# Fitting an antibody to the helices of a homeodomain

How does an antibody grip a helical surface that is oily in the middle and charged at the edges? On this homeobox domain-containing protein from Bilateria, methionines and alanines lay between K13 on one side and E34, H35 and E38 on the other. A binder had to cover the nonpolar patch without stranding the polar groups.

All the structures and binding effects here were computed, and none was measured.

The target: MQSTRVRTVLNEKQLMTLKACYAANARPDAMMKEHLVEMTGLSPRVIRVWFQNKRCKDKKRQIAMKHLQQKAETV

The starting antibody Fv: VH: EVQLQESGPSLVKPSQTLSLTCSVTGDSITNHIWNWIRKFPGNKLEYMGYILKSGLTLYNPSLESRISITRDTSKNQYYLQLNSVTTEDTATYFCARQEPFEALEYWGQGTTLTVSS VL: QAVVTQESALTTSPGETVTLTCRSSTGAVTGVPFANWVQEKPDHLFTGLIGGTSSRAPGVPARFSGSLIGDKAALTITGAQTEDEAIYFCALMYGLIWVFGGGTKLTVL

Structure prediction before any mutation:
């Protein structure tokens, strides 16, 4: 089944740059996004969506880890 | 051949402002990323900040209240200003060029600044 | 505040393979695997070797390679030479700011 969504494919250097920024600040302001646009060549929309998705993935991971930790503590 | 050369005073008193110049030959400062880095006695390096091709600047948060990086494209120079220096700012100061995602490829030879009464 | 840790000193011999490592206090480098390696020779002679964890700068000998090993960034010198005696710094990127390690003094005997 083919996805109807178009995904932007990041090269390794672009991805590393976004990860480095995310590690310091998961919610970059507009000025920081201008730096990322210039350094990565990615559009502002691609950068915004990447940060949104990364925060969502990390929140889901945190919730899953809390549930596993709670089960281990009750046993 | 790309060359970077730092220049400025070798001695500054506490509370004064340090002003350094990086002169670039063989390349235009409207290309690449231009950085300031300092090396303390005891061989510790600290990244201070950059100026981008567009003129946007970013600074190490530890210095953000005191630091300014500017440029003069007509002279092909960029500058470091560090306000309110203390003896802890005694270091050798380097300018360095970088492409995004690449090595800090070219460095100046460094200029040593002593902050002393 | 991120702290970047490197071996303080390593000794090797000509022809041997040596690996220098670079570790972050805030987590595995695999989560932020963007490392830069620089070489310092006497009289403040700095040259960039590796950017983007593994991308060799132009003119850097092929014996230098960068990689990730486990949770660390690594610089490997395959077939070390006497002129490789130097101090090697790594830097990791946080928020578009580089944080340097303490440097590794490599001795080639």
């Amino acid at each position: 089944m083919q996805s109807t969504r178009v995904r932007t494919v990041l090269n390794e250097k672009q991805l590393m740059t976004l990860k480095a920024c995310y590690a310091a600040n998961a919610r970059p302001d507009a000025m920081m996004k201008e730096h990322l646009v210039e350094m990565t060549g990615l559009s502002p929309r691609v950068i915004r969506v990447w940060f949104q998705n990364k925060r969502c993935k990390d929140k889901k991971r945190q919730i899953a880890m809390k549930h596993l930790q709670q089960k281990a503590e009750t046993v | 051949e790309v060359q970077l050369q730092e220049s400025g005073p070798s001695l500054v008193k506490p509370s004064q402002t340090l002003s350094l110049t990086c002169s670039v030959t063989g390349d235009s400062i409207t290309n690449h990323i231009w950085n300031w880095i300092r090396k303390f006695p005891g061989n510790k390096l600290e990244y201070m900040g950059y100026i981008l091709k567009s003129g946007l600047t970013l600074y190490n948060p530890s210095l953000e209240s005191r630091i300014s990086i500017t440029r003069d494209t007509s002279k092909n120079q960029y500058y470091l200003q560090l306000n309110s220096v203390t003896t802890e700012d005694t270091a050798t100061y380097f300018c360095a060029r970088q492409e995004p995602f690449e090595a800090l490829e070219y460095w100046g030879q460094g200029t040593t600044l002593t902050v002393s009464s | 505040q991120a702290v970047v840790t490197q071996e303080s000193a390593l000794t090797t011999s000509p022809g041997e393979t040596v690996t220098l490592t670079c570790r972050s206090s805030t987590g595995a480098v695999t989560g932020v695997p963007f490392a830069n390696w620089v070489q310092e020779k006497p009289d403040h002679l700095f040259t960039g070797l590796i950017g983007g964890t593994s991308s060799r700068a132009p003119g850097v000998p092929a014996r230098f390679s960068g990689s990730l090993i486990g949770d660390k960034a690594a610089l490997t010198i395959t077939g070390a030479q006497t002129e490789d005696e130097a101090i090697y710094f790594c830097a990791l990127m946080y928020g578009l700011i580089w944080v340097f390690g303490g440097g590794t003094k490599l001795t080639v005997l």

Numbering runs sequentially along each chain. Antibody residues carry VH or VL, and unprefixed residues are the target's. Each variant was compared with the baseline, the best design up to that point.

## VL M93L and VL Y94S

We began in CDR-L3, where VL M93 rested against A20 and VL Y94 grazed A20, A23 and A24. In summary, the pair was predicted to be neutral, and the baseline stood. Leucine kept the A20 contact while serine touched nothing steadily, suggesting that the tyrosine had contributed little.

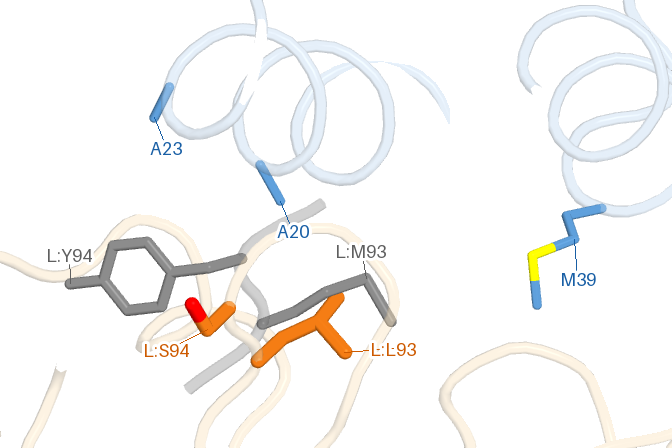
VL M93L and VL Y94S near A20, A23 and M39, with old side chains gray, new ones orange and target residues blue. The close-ups each come from a single predicted structure, whose polar contacts are dashed; the discussion ignores those that don't recur across predictions.

## VL F34V and VL G95F

VL F34, in CDR-L1, lay against M16, and VL G95, in CDR-L3, brushed A20, C21, A24 and M32. Think of this variant as a downgrade to predicted binding. Valine still reached M16, and phenylalanine met C21, A24, N25 and M32, but VL M93 lost A20. The new ring may have displaced its loop, or valine may have been too small.

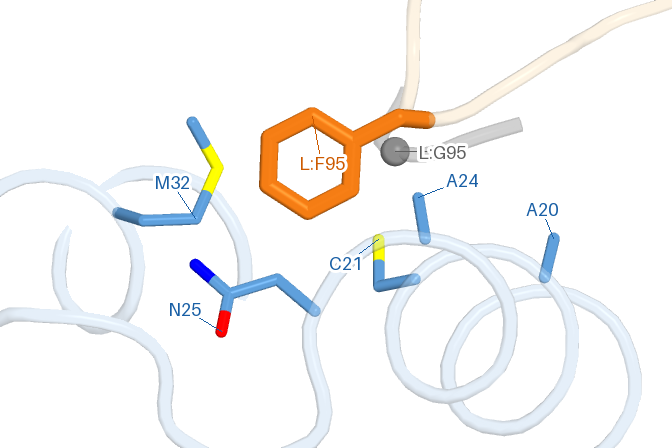
VL G95F with A20, C21, A24, N25 and M32.

## VL V29S and VL F34L

Within CDR-L1, VL V29 had no steady target contact, while VL F34 touched M16. Predicted affinity after these mutations improved, making this the baseline. Serine stayed clear of the target, leucine kept M16, and VH L52 gained M39. Leucine may have fitted the methionine better than a rigid ring, though the two mutations were not separated.

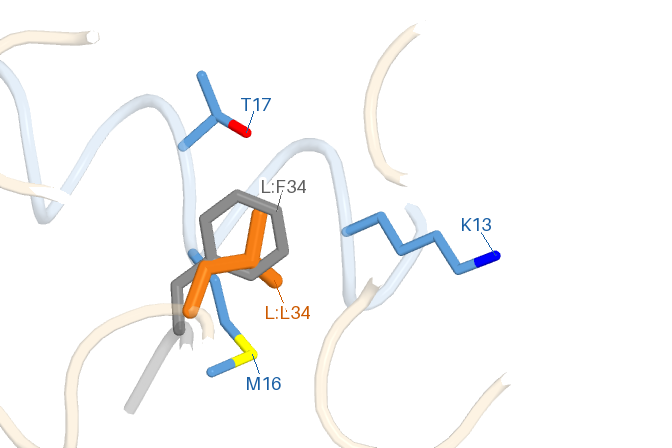
VL F34L with K13, M16 and T17.

## VH F101Y and VL G52Y

VH F101, in CDR-H3, spanned K13, T17, M39 and T40, while VL G52, in CDR-L2, skimmed K13. The modeled complex suggested unchanged binding, so the baseline stayed. VH Y101 hydrogen-bonded to the M39 backbone and VL Y52 leaned on K13, but nonpolar contacts with M39 and T40 disappeared. Gains and losses perhaps canceled.

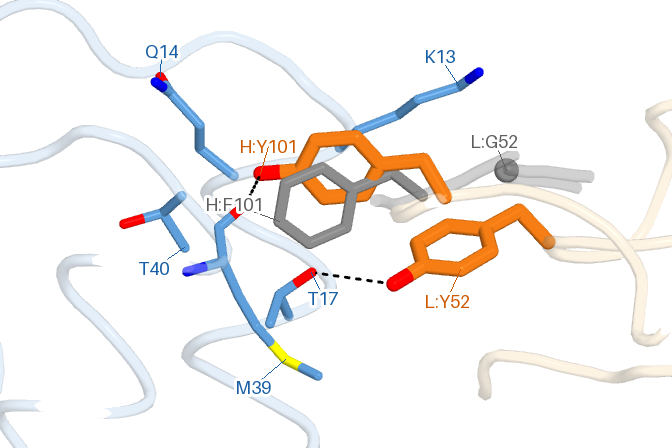
VH F101Y and VL G52Y with K13, T17, M39 and T40.

## VL L96I

VL L96, in CDR-L3, nestled against M32, L36 and M39. Note that this mutation left predicted affinity as it was, and it was not kept. Isoleucine traded L36 for H35, so this patch apparently accepted either branched shape.

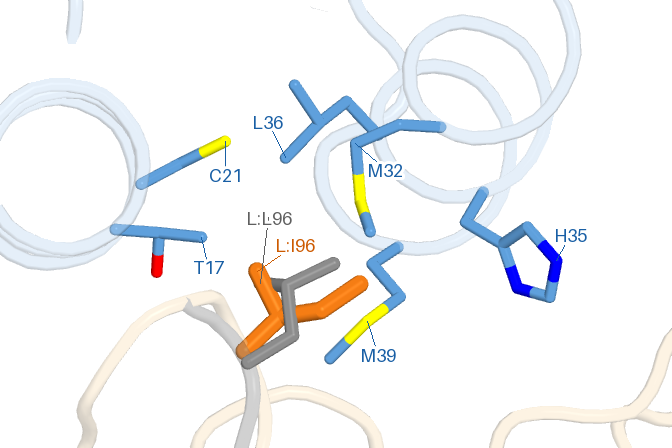
VL L96I with M32, H35, L36 and M39.

## VL S55D and VL Y94M

VL S55, in CDR-L2, hydrogen-bonded to K13, and VL Y94 now had no steady partner. Owing to this pair, the modeled complex strengthened and became the baseline. Aspartate formed a salt bridge with K13, which VL L34 also reached, while methionine made no lasting contact. Charge pairing was the likeliest, though not isolated, reason for a gain despite several lost M39 contacts.

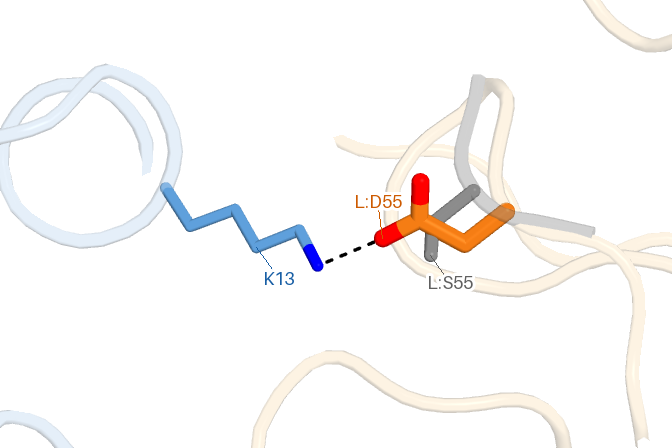
VL S55D with K13.

## VH L104I

VH L104, in CDR-H3, made no steady contact with the target. The predicted verdict was a neutral change, and the baseline held. Isoleucine made none either, as one might expect of a conservative swap away from the interface.

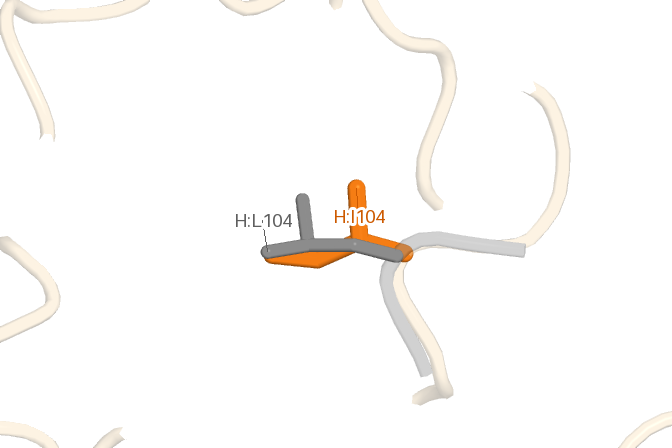
VH L104I, with no target residue close enough to draw.

## VH L52W and VL G52D

VH L52, in CDR-H2, sat against E38, and VL G52 lightly touched K13. Consider this a large downgrade to predicted binding. No reliable bound arrangement emerged, so contacts could not explain it. Crowding by tryptophan was one possibility, and loss of glycine's flexibility another.

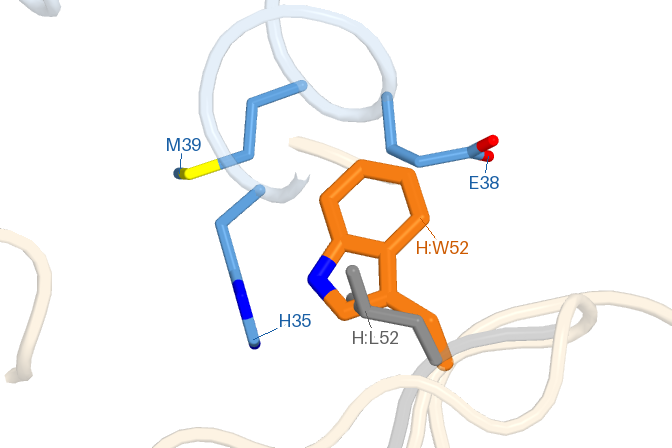
VH L52W with H35, E38 and M39.

## VH K53M and VH S54V

Both CDR-H2 residues hydrogen-bonded to E38 through their backbones, and VH S54 also used its hydroxyl. Predicted affinity afterward was sharply reduced. Methionine only grazed E38, valine merely rested on it, and those hydrogen bonds vanished. The carboxylate had probably been left facing hydrocarbon where it needed donors.

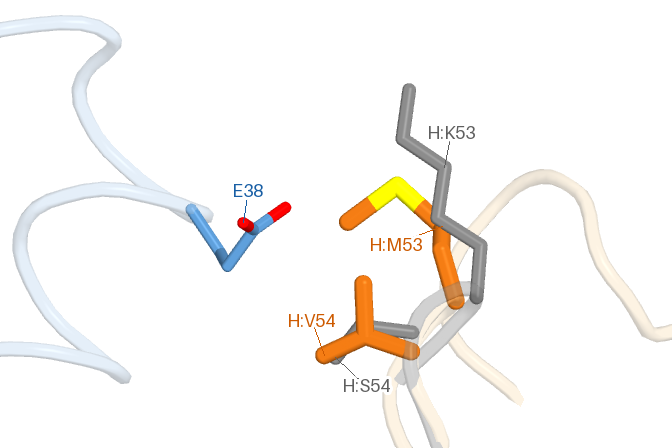
VH K53M and VH S54V with E38.

## VH L56I and VL G52W

VH L56, in CDR-H2, covered E34 and H35, while VL G52 sat at the edge of K13. The model suggested much looser binding. Isoleucine kept both partners and tryptophan reached E12, K13 and M16, yet VH T57 lost its backbone bond to H35, VH L58 lost M32, and VH I33 lost M39. Either mutation might have nudged VH out of place.

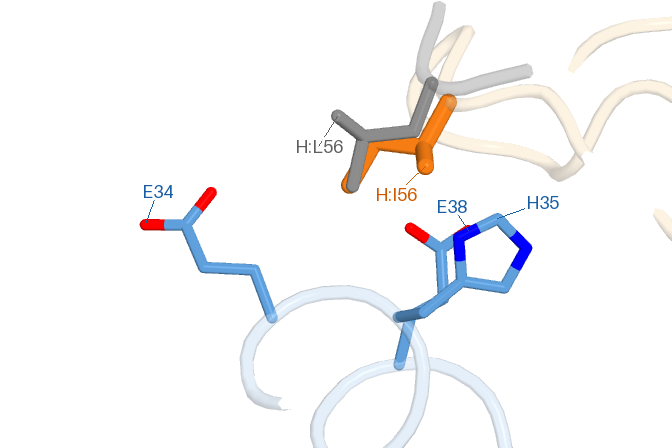
VH L56I with E34, H35 and E38.

## VH F101L

At this point VH F101 touched K13, T17 and T40. Notably, this mutation improved predicted affinity and was carried forward. Leucine kept all three and added M39, which VH Y50 and VH P100 also gained, while VL L96 reached C21. A smaller nonpolar side chain apparently let the surrounding loops settle closer.

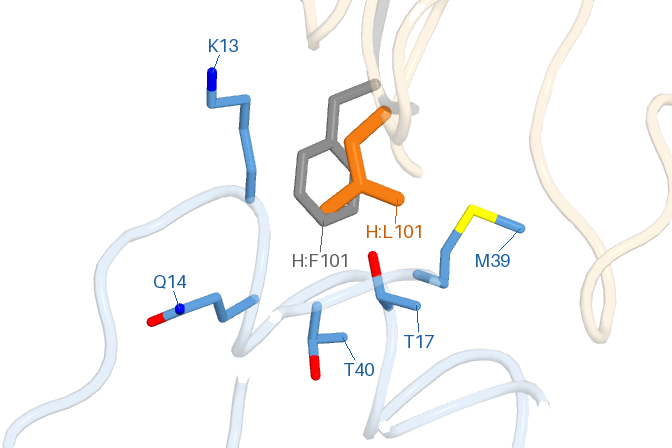
VH F101L with K13, T17, M39 and T40.

## VH T57Y and VL G52Q

VH T57, in CDR-H2, made a backbone hydrogen bond to H35, and VL G52 still skimmed K13. With these mutations, the modeled complex weakened greatly. Tyrosine preserved that bond and glutamine added one to K13, but VH L58 lost H35 and VH L101 lost M39. Disturbed packing may have contributed, although the contacts hardly explained so large a drop.

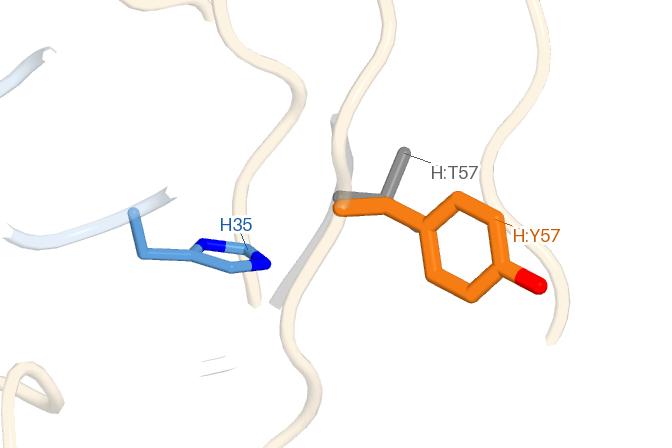
VH T57Y with H35.

## VH L104I and VL M93L

VH L104 remained out of contact, while VL M93 now touched T17 and A20. In sum, the prediction was neutral and the baseline stayed. Isoleucine again touched nothing steadily, VL L93 kept only T17, and the VH T57 bond to H35 disappeared. Those lost contacts were seemingly dispensable here.

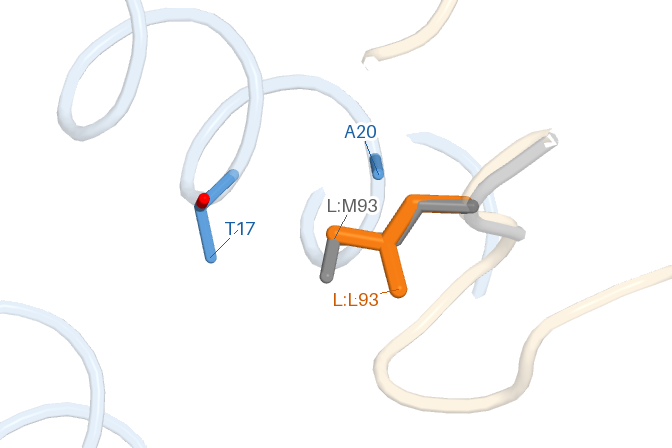
VL M93L with T17 and A20.

## VH L52N and VH L101K

VH L52 lay against H35 and E38, and VH L101 against K13, T17, M39 and T40. Think of the pair as a severe downgrade in predicted binding. Asparagine hydrogen-bonded to E38 and lysine to the M39 backbone, but packing on H35, T17, M39 and T40 was lost, as was the VH S54 backbone bond. Polar groups probably compensated poorly, especially a positive charge beside K13.

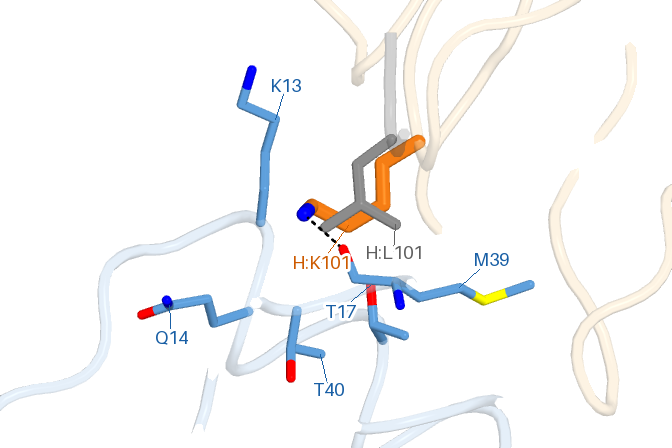
VH L101K with K13, T17, M39 and T40.

## VH L52K

Here VH L52, against H35 and E38, changed alone. Predicted affinity was reduced. Lysine formed no salt bridge with E38, instead lying against it and bonding to the H35 backbone, while VH K53 and VH S54 lost their backbone bonds to E38. Compact leucine probably helped hold that network in position.

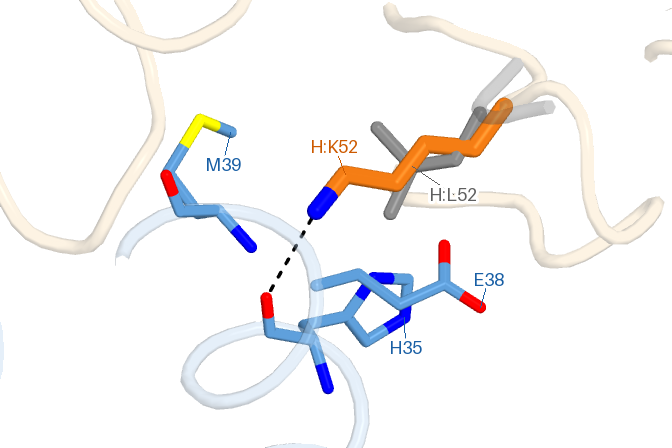
VH L52K with H35, E38 and M39.

## VL L34W and VL G52N

VL L34 touched K13 and M16, with VL G52 just brushing K13. The modeled complex pointed to far looser binding. Tryptophan bonded to the M16 backbone and spread onto K19 and A20, while asparagine grazed M16. VH I33 and VH L101 lost M39, and VL M93 lost T17, perhaps because the large ring propped the interface open.

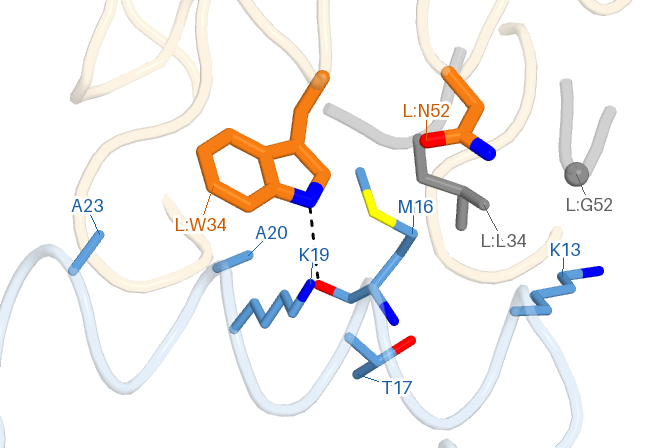
VL L34W and VL G52N with K13, M16, K19 and A20.

## What this target wants

The best design combined VH F101L with VL V29S, F34L, S55D and Y94M. Its modeled interface was confident, and it was predicted to bind far better than the start.

Its sequence: VH: EVQLQESGPSLVKPSQTLSLTCSVTGDSITNHIWNWIRKFPGNKLEYMGYILKSGLTLYNPSLESRISITRDTSKNQYYLQLNSVTTEDTATYFCARQEPLEALEYWGQGTTLTVSS VL: QAVVTQESALTTSPGETVTLTCRSSTGASTGVPLANWVQEKPDHLFTGLIGGTSDRAPGVPARFSGSLIGDKAALTITGAQTEDEAIYFCALMMGLIWVFGGGTKLTVL

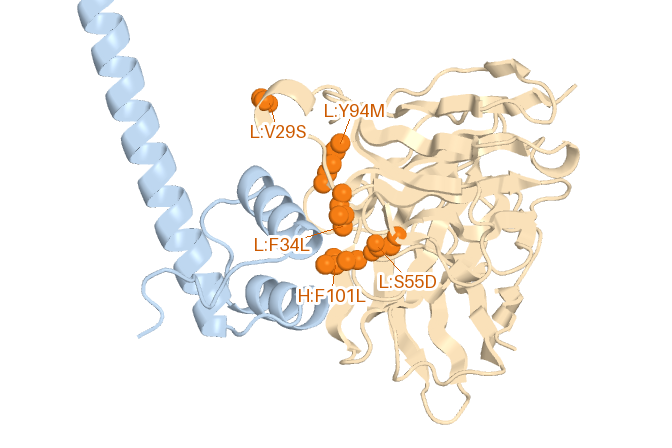
The whole final complex, target pale blue and binder pale orange, with side chains that differ from the start as orange spheres.

The predictions favored medium-sized nonpolar side chains over the oily center: leucine at VH 101 against T17, M39 and T40, leucine at VL 34 against M16, and leucine or isoleucine at VL 96. At the edges they favored matched partners, with VH E102 and VL D55 pairing with K13, and the VH 53–54 backbone and serine hydroxyl bonding to E38. VH Y50, L52, L56 and L58 cradled H35.

They disfavored lysine at VH 52 and a nonpolar pair at VH 53–54. Lysine at VH 101 and bulky rings at VH 52, VL 34 or VL 95 also fared poorly, though only in double mutants. Glycine looked safest at VL 52, where no replacement accompanied a gain, but none was tested alone. Above all, the predictions argued against adding contacts at the expense of the packing on M39 and the hydrogen bonds to E38.